Substitutions in a minibinder against a Rap1a immunity protein domain

The target, from a Rap1a immunity protein domain-containing protein of Chromatiaceae: MSVLRLPAMSLTAFFAAAVYALPASALQESNFNYETTEDLYQVCSVDPKEESSLPAVYACRAFIEATVQYHDAISDRKSMKRLICYPKGATIEGARTLFLDWARKNAANAQRMQEMPVVGLVRALAEKHPCK

The starting binder, 83 residues long: SSILEELEKFINSLIDKATSKEDLTALQYIMQAYHNLKYAYEDTKKKGKIDKKLIKEVKRIIKRKVKKHSEKGYTEKVFKILQ

Modelled complex:
Amino acid sequence: MSVLRLPAMSLTAFFAAAVYALPASALQESNFNYETTEDLYQVCSVDPKEESSLPAVYACRAFIEATVQYHDAISDRKSMKRLICYPKGATIEGARTLFLDWARKNAANAQRMQEMPVVGLVRALAEKHPCK
Amino acid sequence: SSILEELEKFINSLIDKATSKEDLTALQYIMQAYHNLKYAYEDTKKKGKIDKKLIKEVKRIIKRKVKKHSEKGYTEKVFKILQ
Repeated sequence: MSVLRLPAMSLTAFFAAAVYALPASALQESNFNYETTEDLYQVCSVDPKEESSLPAVYACRAFIEATVQYHDAISDRKSMKRLICYPKGATIEGARTLFLDWARKNAANAQRMQEMPVVGLVRALAEKHPCK
Repeated sequence: SSILEELEKFINSLIDKATSKEDLTALQYIMQAYHNLKYAYEDTKKKGKIDKKLIKEVKRIIKRKVKKHSEKGYTEKVFKILQ
């Protein structure tokens, strides 16, 4: 009687543990709609070392670079107050890291995470690099 | 002209003319399209040959975002450039 139970319990525990080990890689196609800051967080959170993640890696970098260039171009043109004052040598990868750190800290704040992606990104960058 | 050159020309034309919220939103996503493809082409070139399967997937993601966020006229022009 006891021998028949041990194999089943071991197999069940093994498969359950494997399921729990793979939580954060589930990028959904709808995340590329970029409706919310949560969508951007998911796209930017992919492992850049995984070749299958390259489209998301490029999408993340492209969003950040376009936002930074847009903010700079608009701020310079017409007396618009700058929200972000980057240090010399700031990089797009540095901005990605700042956004990911900010998003992790704000992950439970549904109101912030449901805002437009550009709002979440600007909040993250302006918090670290405010203007005086 | 290359895809990147055509996107750059489109961006430059919009920067000078964009006044509405809809124009400025489209501009942001078209700038994303430019950088997204530039990253993909540069990384593929580092490997010594163009990865056509990767470029196709990147274009698909760009088309999805532009269609979601841009008016039909902008979307149609971007789709034509990405052919």

The site is mostly helical. Along the target's stretch from Leu54 to Arg77, the small Ala59, Ala62 and Ala66 lie among the aromatic Tyr58, Phe63 and Tyr70. A second patch offers Phe32 and Tyr34 with the acidic Glu29 and Glu35. The binder lays its second helix along the long stretch, while its third runs from the target's Pro55 to the second patch. All structures and effects described here are model predictions, untested by experiment.

The first variant changes histidine 35 to tyrosine, in the binder's second helix, and is predicted to leave binding about the same. Both rings rest on the target's Ala62, Glu65 and Ala66, and tyrosine trades a hydrogen bond to its Gln69 for packing. The starting sequence remains the working design.

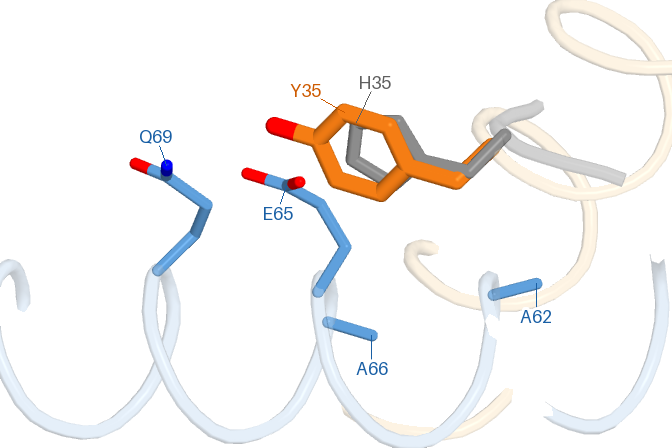
Histidine 35 to tyrosine, with the old side chain gray, the new one orange and the target's Ala62, Glu65, Ala66 and Gln69 blue. These views use one predicted model apiece and draw its polar contacts as dashes; only those that persist from model to model count as bonds in the text.

Changing histidine 35 to phenylalanine is expected to help, and this becomes the working design. Phenylalanine touches the same target residues as tyrosine did. A nonpolar ring probably suits the two alanines, while tyrosine's hydroxyl may carry a cost that cancels the gain.

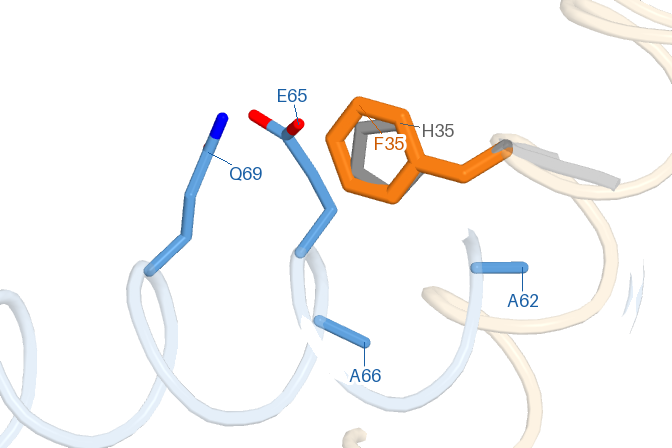
Histidine 35 to phenylalanine, with target Ala62, Glu65, Ala66 and Gln69.

In the third helix, lysine 65 to methionine is predicted to improve binding greatly, and is kept. Either side chain lies against the target's Tyr34, but the binder's Tyr29 now joins in. Removing the charge plausibly gives that target ring a better hydrophobic cover.

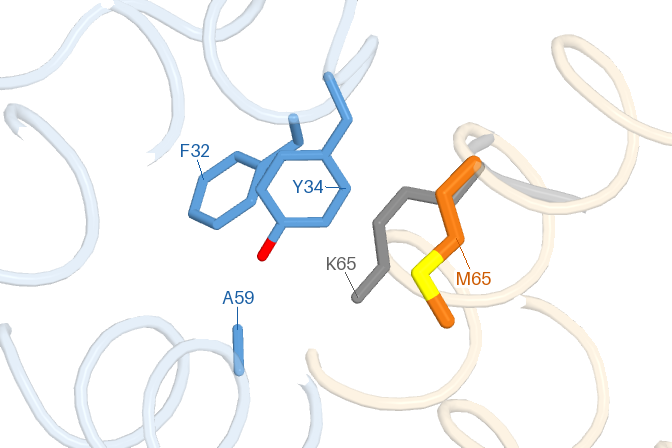
Lysine 65 to methionine, with target Phe32, Tyr34 and Ala59.

A variant combining glutamine 28 to methionine, glutamine 32 to methionine and arginine 64 to lysine is expected to make little difference, and is set aside. The methionines, both in the second helix, pack more widely around the target's Phe63, but the hydrogen bond to its Thr67 goes. Lysine keeps the salt bridge to target Glu29 and loses arginine's other contacts. Gains and losses may cancel.

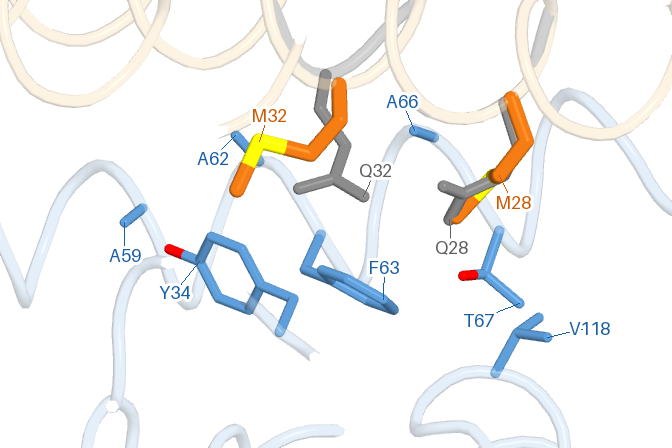
Glutamines 28 and 32 to methionine, with target Tyr34, Phe63, Ala66 and Thr67.

Methionine 31 to isoleucine, in the second helix, is predicted to impair binding. Methionine spans the target's Ala66, Gln69 and Tyr70, whereas the shorter, branched isoleucine reaches only Ala66. Reach seems to matter, and methionine stays.

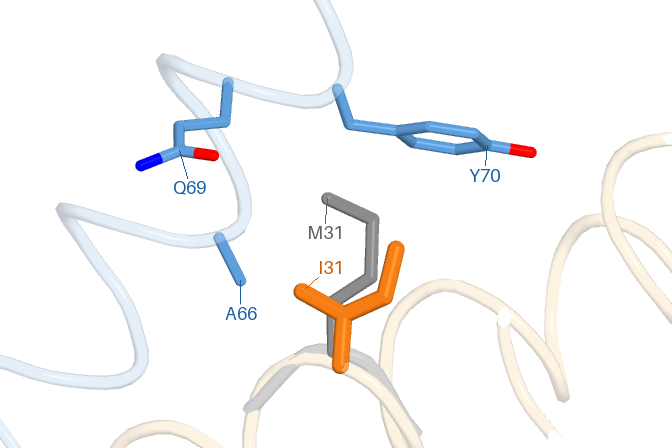
Methionine 31 to isoleucine, with target Ala66, Gln69 and Tyr70.

Together, glutamine 28 to phenylalanine, phenylalanine 35 to histidine and asparagine 36 to glutamine leave predicted binding about level, and are not adopted. The ring at 28 gives up the hydrogen bond to target Thr67 but adds packing on Phe63, Ala66 and Val118. That might offset the reversal of the helpful substitution at 35, though the effects cannot be separated.

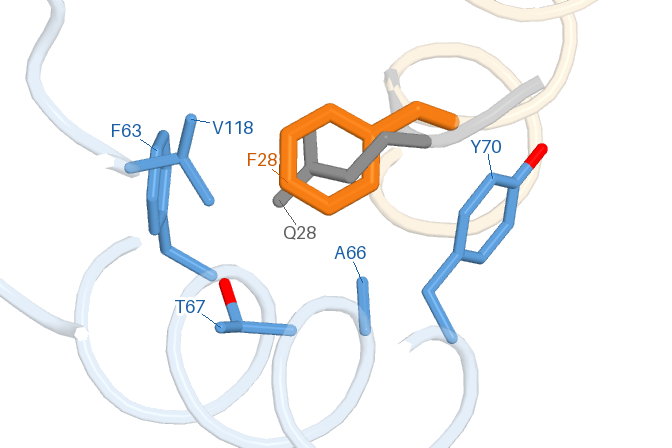
Glutamine 28 to phenylalanine, with target Phe63, Ala66, Thr67, Tyr70 and Val118.

The combination of alanine 18 to glycine, leucine 54 to isoleucine and arginine 60 to alanine is expected to hurt, and is dropped. Binder position 18, in a loop, only grazes the target either way. In the third helix, isoleucine holds the target's Tyr58 but lets go of its Leu54 and Pro55, and alanine removes a salt bridge to its Glu29. Either loss could be responsible.

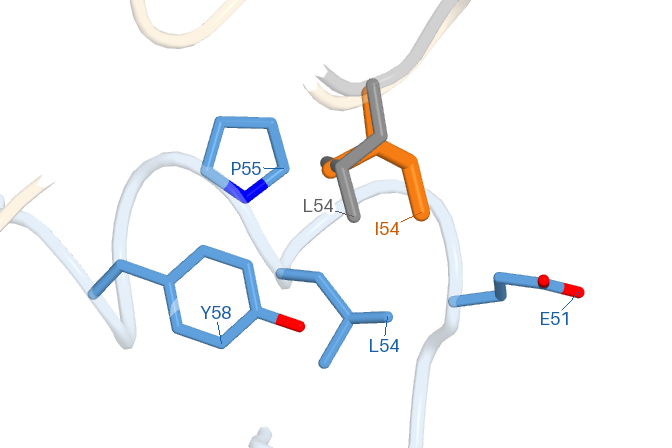
Binder leucine 54 to isoleucine, with target Glu51, Leu54, Pro55 and Tyr58.

With asparagine 36 to glutamine, glutamate 57 to glutamine and methionine 65 to isoleucine, predicted binding hardly moves, so the working design stands. Position 36 swaps a hydrogen bond to the backbone of target Ala59 for packing, and 57 still meets target Pro55. Isoleucine still covers target Tyr34, suggesting that another nonpolar side chain can serve at 65.

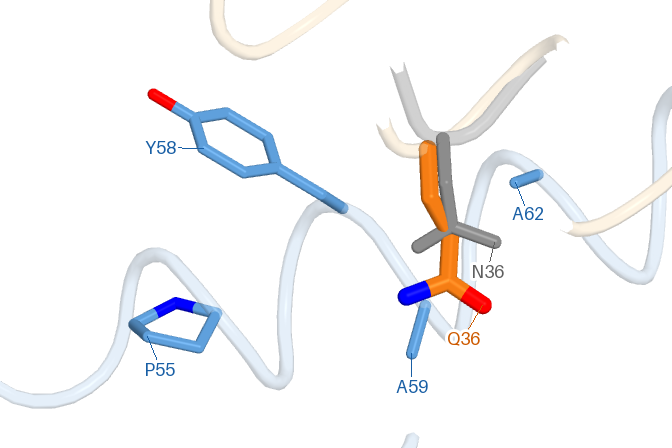
Asparagine 36 to glutamine, with target Pro55, Tyr58, Ala59 and Ala62.

Pairing tyrosine 39 to phenylalanine, in the second helix, with glutamate 57 to lysine, in the third, is predicted to improve binding, and both are carried forward. The ring stays on the target's Tyr58, Arg61 and Ala62, and now packs against Glu65 instead of hydrogen bonding to it. Lysine still touches target Pro55, and its charge may better suit the acidic residues nearby. Neither substitution can be credited alone.

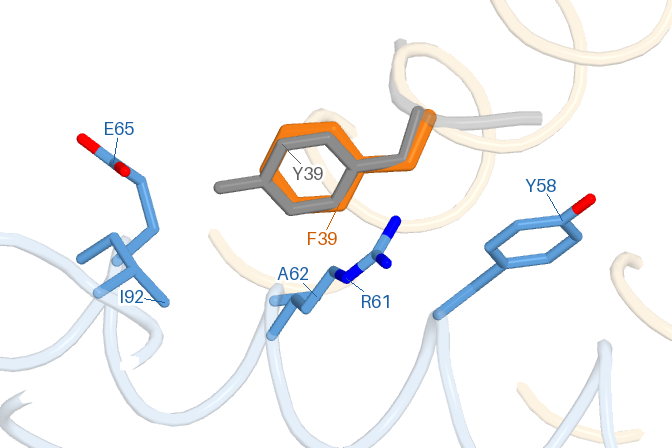
Tyrosine 39 to phenylalanine, with target Tyr58, Arg61, Ala62 and Glu65.

Making isoleucine 15 to valine, leucine 24 to isoleucine and glutamine 32 to glutamate at once is expected to hurt badly, and none is kept. The first two retain their target partners, Arg77 and Tyr70. Glutamate leaves target Ala66 and sets a charge against Tyr34 and Phe63, which makes it the chemical suspect.

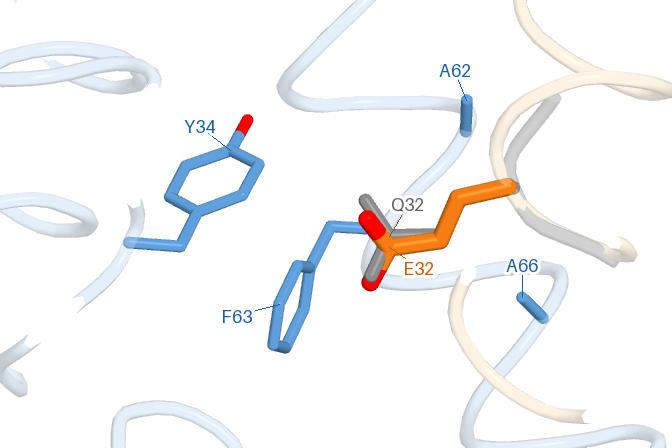
Glutamine 32 to glutamate, with target Tyr34, Ala62, Phe63 and Ala66.

Methionine 31 to arginine is predicted to impair binding severely, and is discarded. The model cannot place this variant reliably, so there are no new contacts to read. Presumably a charged group fits poorly where methionine lay against the target's Ala66, Gln69 and Tyr70.

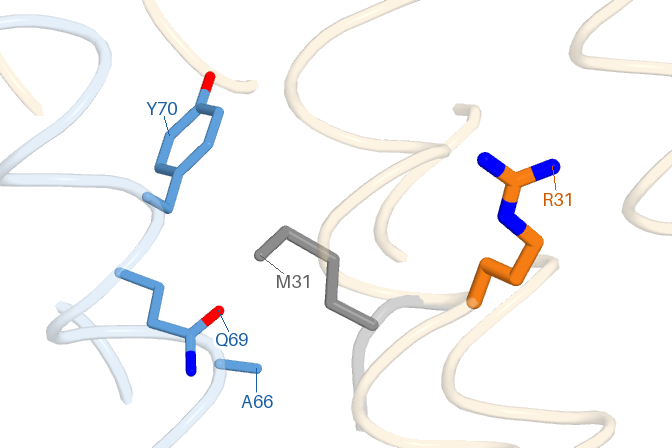
Methionine 31 to arginine, with target Ala66, Gln69 and Tyr70.

Changing the binder's leucine 54 to phenylalanine is expected to hurt a great deal, so leucine stays. The ring meets the same target residues, but the binder's Ala40 and Val58 both lose touch with target Tyr58. The extra bulk may wedge these neighbours away.

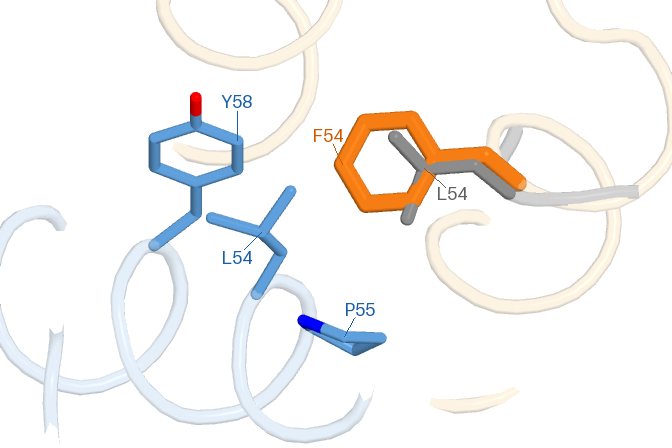
Binder leucine 54 to phenylalanine, with target Leu54, Pro55 and Tyr58.

On its own, glutamine 32 to glutamate is predicted to impair binding sharply, and is rejected. The side chain remains on the target's Phe63 and shifts from Ala66 to Ala62. Since its shape barely changes, the likely cost is burying a negative charge, which could also account for the earlier triple variant containing it.

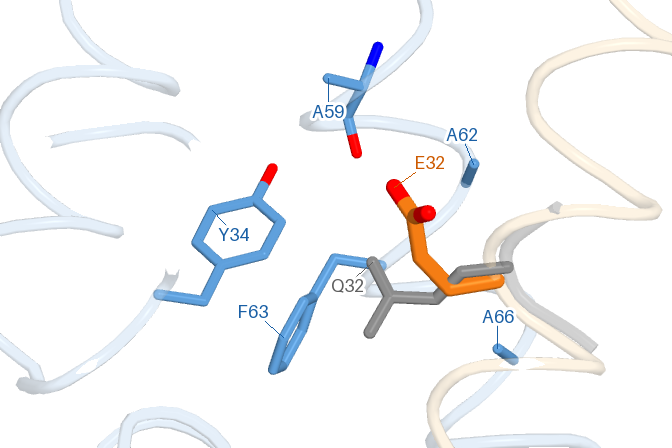
Glutamine 32 to glutamate, with target Tyr34, Ala59, Ala62, Phe63 and Ala66.

Isoleucine 61 to leucine, in the third helix, is expected to be roughly neutral, and is not taken up. Leucine keeps the target's Phe32 and exchanges Pro55 for Glu29, so either aliphatic shape appears acceptable.

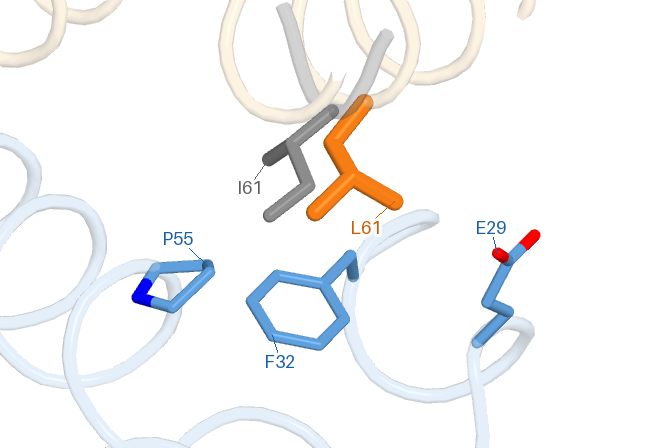
Isoleucine 61 to leucine, with target Glu29, Phe32 and Pro55.

Isoleucine 15 to valine alone, in the first helix, leaves predicted binding essentially unchanged. The shorter side chain no longer holds contact with the target's Arg77, which suggests that this contact contributes little. The working design keeps isoleucine.

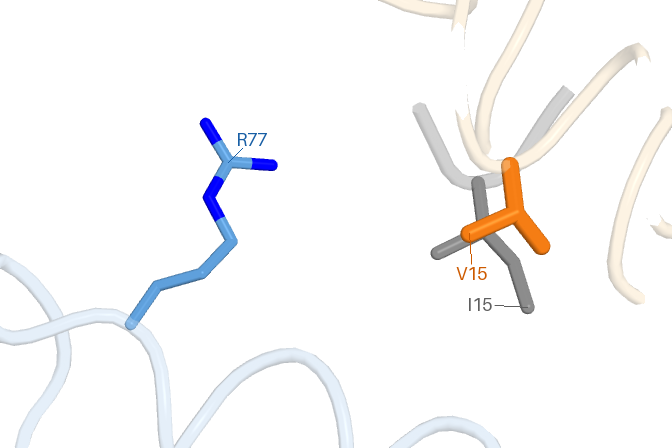
Isoleucine 15 to valine, with target Arg77.

A variant with aspartate 16 to glutamate, asparagine 36 to phenylalanine and threonine 44 to glutamine is expected to help, and all three enter the working design. In the second helix, phenylalanine gives up the hydrogen bond to the target's backbone and spreads over its Pro55, Tyr58, Ala59 and Ala62. Glutamine hydrogen bonds to target Tyr58, where threonine had no stable contact. These gains seem to outweigh some lost packing nearby and the loss of position 16's salt bridge to target Arg77, but their shares are unknown.

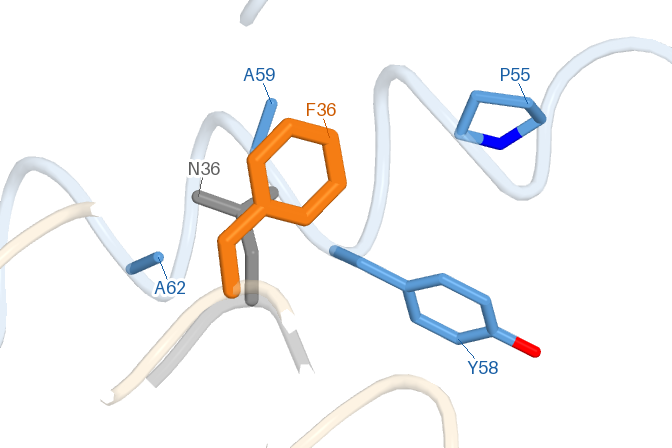
Asparagine 36 to phenylalanine, with target Pro55, Tyr58, Ala59 and Ala62.

Taking the binder's leucine 54 to glutamate is predicted to impair binding, and leucine is retained. Glutamate hydrogen bonds to target Tyr58, but the binder's Gln44 loses its own bond there, and packing on target Pro55 disappears. The variant seems to gain no net hydrogen bond while putting a charge on a nonpolar patch.

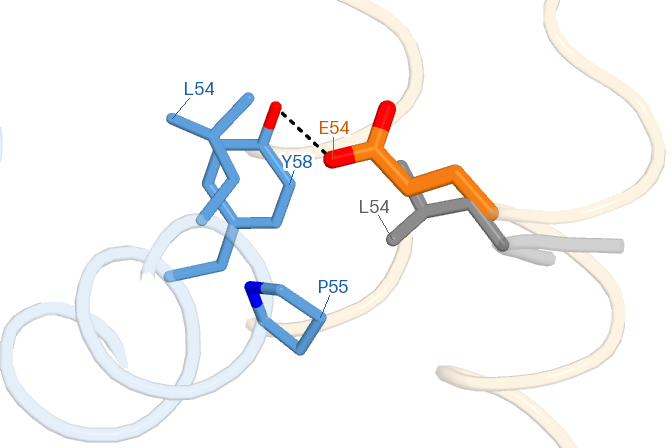
Binder leucine 54 to glutamate, with target Leu54, Pro55 and Tyr58.

Leucine 24 to phenylalanine, early in the second helix, is expected to hurt greatly, and is left out. Leucine in the working design rests on the target's Ile74, while the ring goes to Tyr70 and Val118. Farther along, binder Tyr29 loses target Tyr34 and binder Phe36 loses target Ala62, so the larger residue may be shifting the helix.

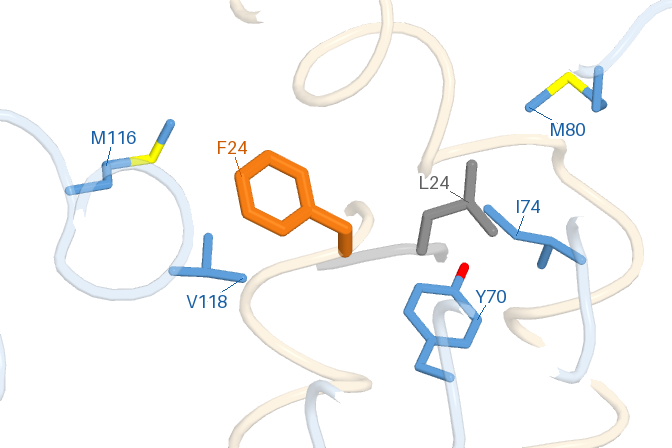
Leucine 24 to phenylalanine, with target Tyr70, Ile74 and Val118.

The best design carries Glu16, Phe35, Phe36, Phe39, Gln44, Lys57 and Met65. It is predicted to bind far better than the start, with a confidently modelled interface.

Its sequence: SSILEELEKFINSLIEKATSKEDLTALQYIMQAYFFLKFAYEDQKKKGKIDKKLIKKVKRIIKRMVKKHSEKGYTEKVFKILQ

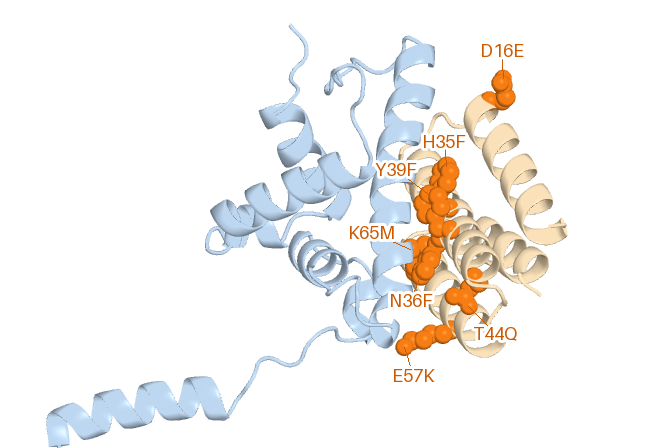
The final complex, with the target pale blue, the binder pale orange and the side chains that differ from the start as orange spheres.

The predictions favor a nonpolar face on the binder's second helix, with phenylalanines at 35, 36 and 39 around the target's Ala62, although only the one at 35 is shown to help by itself. They also favor methionine at binder position 65 over target Tyr34, the largest single gain, and a long, uncharged methionine at 31. Leucine is preferred at binder positions 24 and 54, while 61 accepts leucine or isoleucine. Around this core, the model retains hydrogen bonds from binder Gln28 to target Thr67 and from binder Asp43 and Gln44 to target Tyr58, along with salt bridges from binder Arg60, Arg64 and Lys68 to the target's Glu29 and Glu35.

What the predictions disfavor is charge within the packed face, as with arginine at binder position 31 or glutamate at 32 or 54, along with shorter reach at 31 and phenylalanine at 24 or 54. Rings appear to belong over the target's alanines, and are best avoided where these leucines already fit.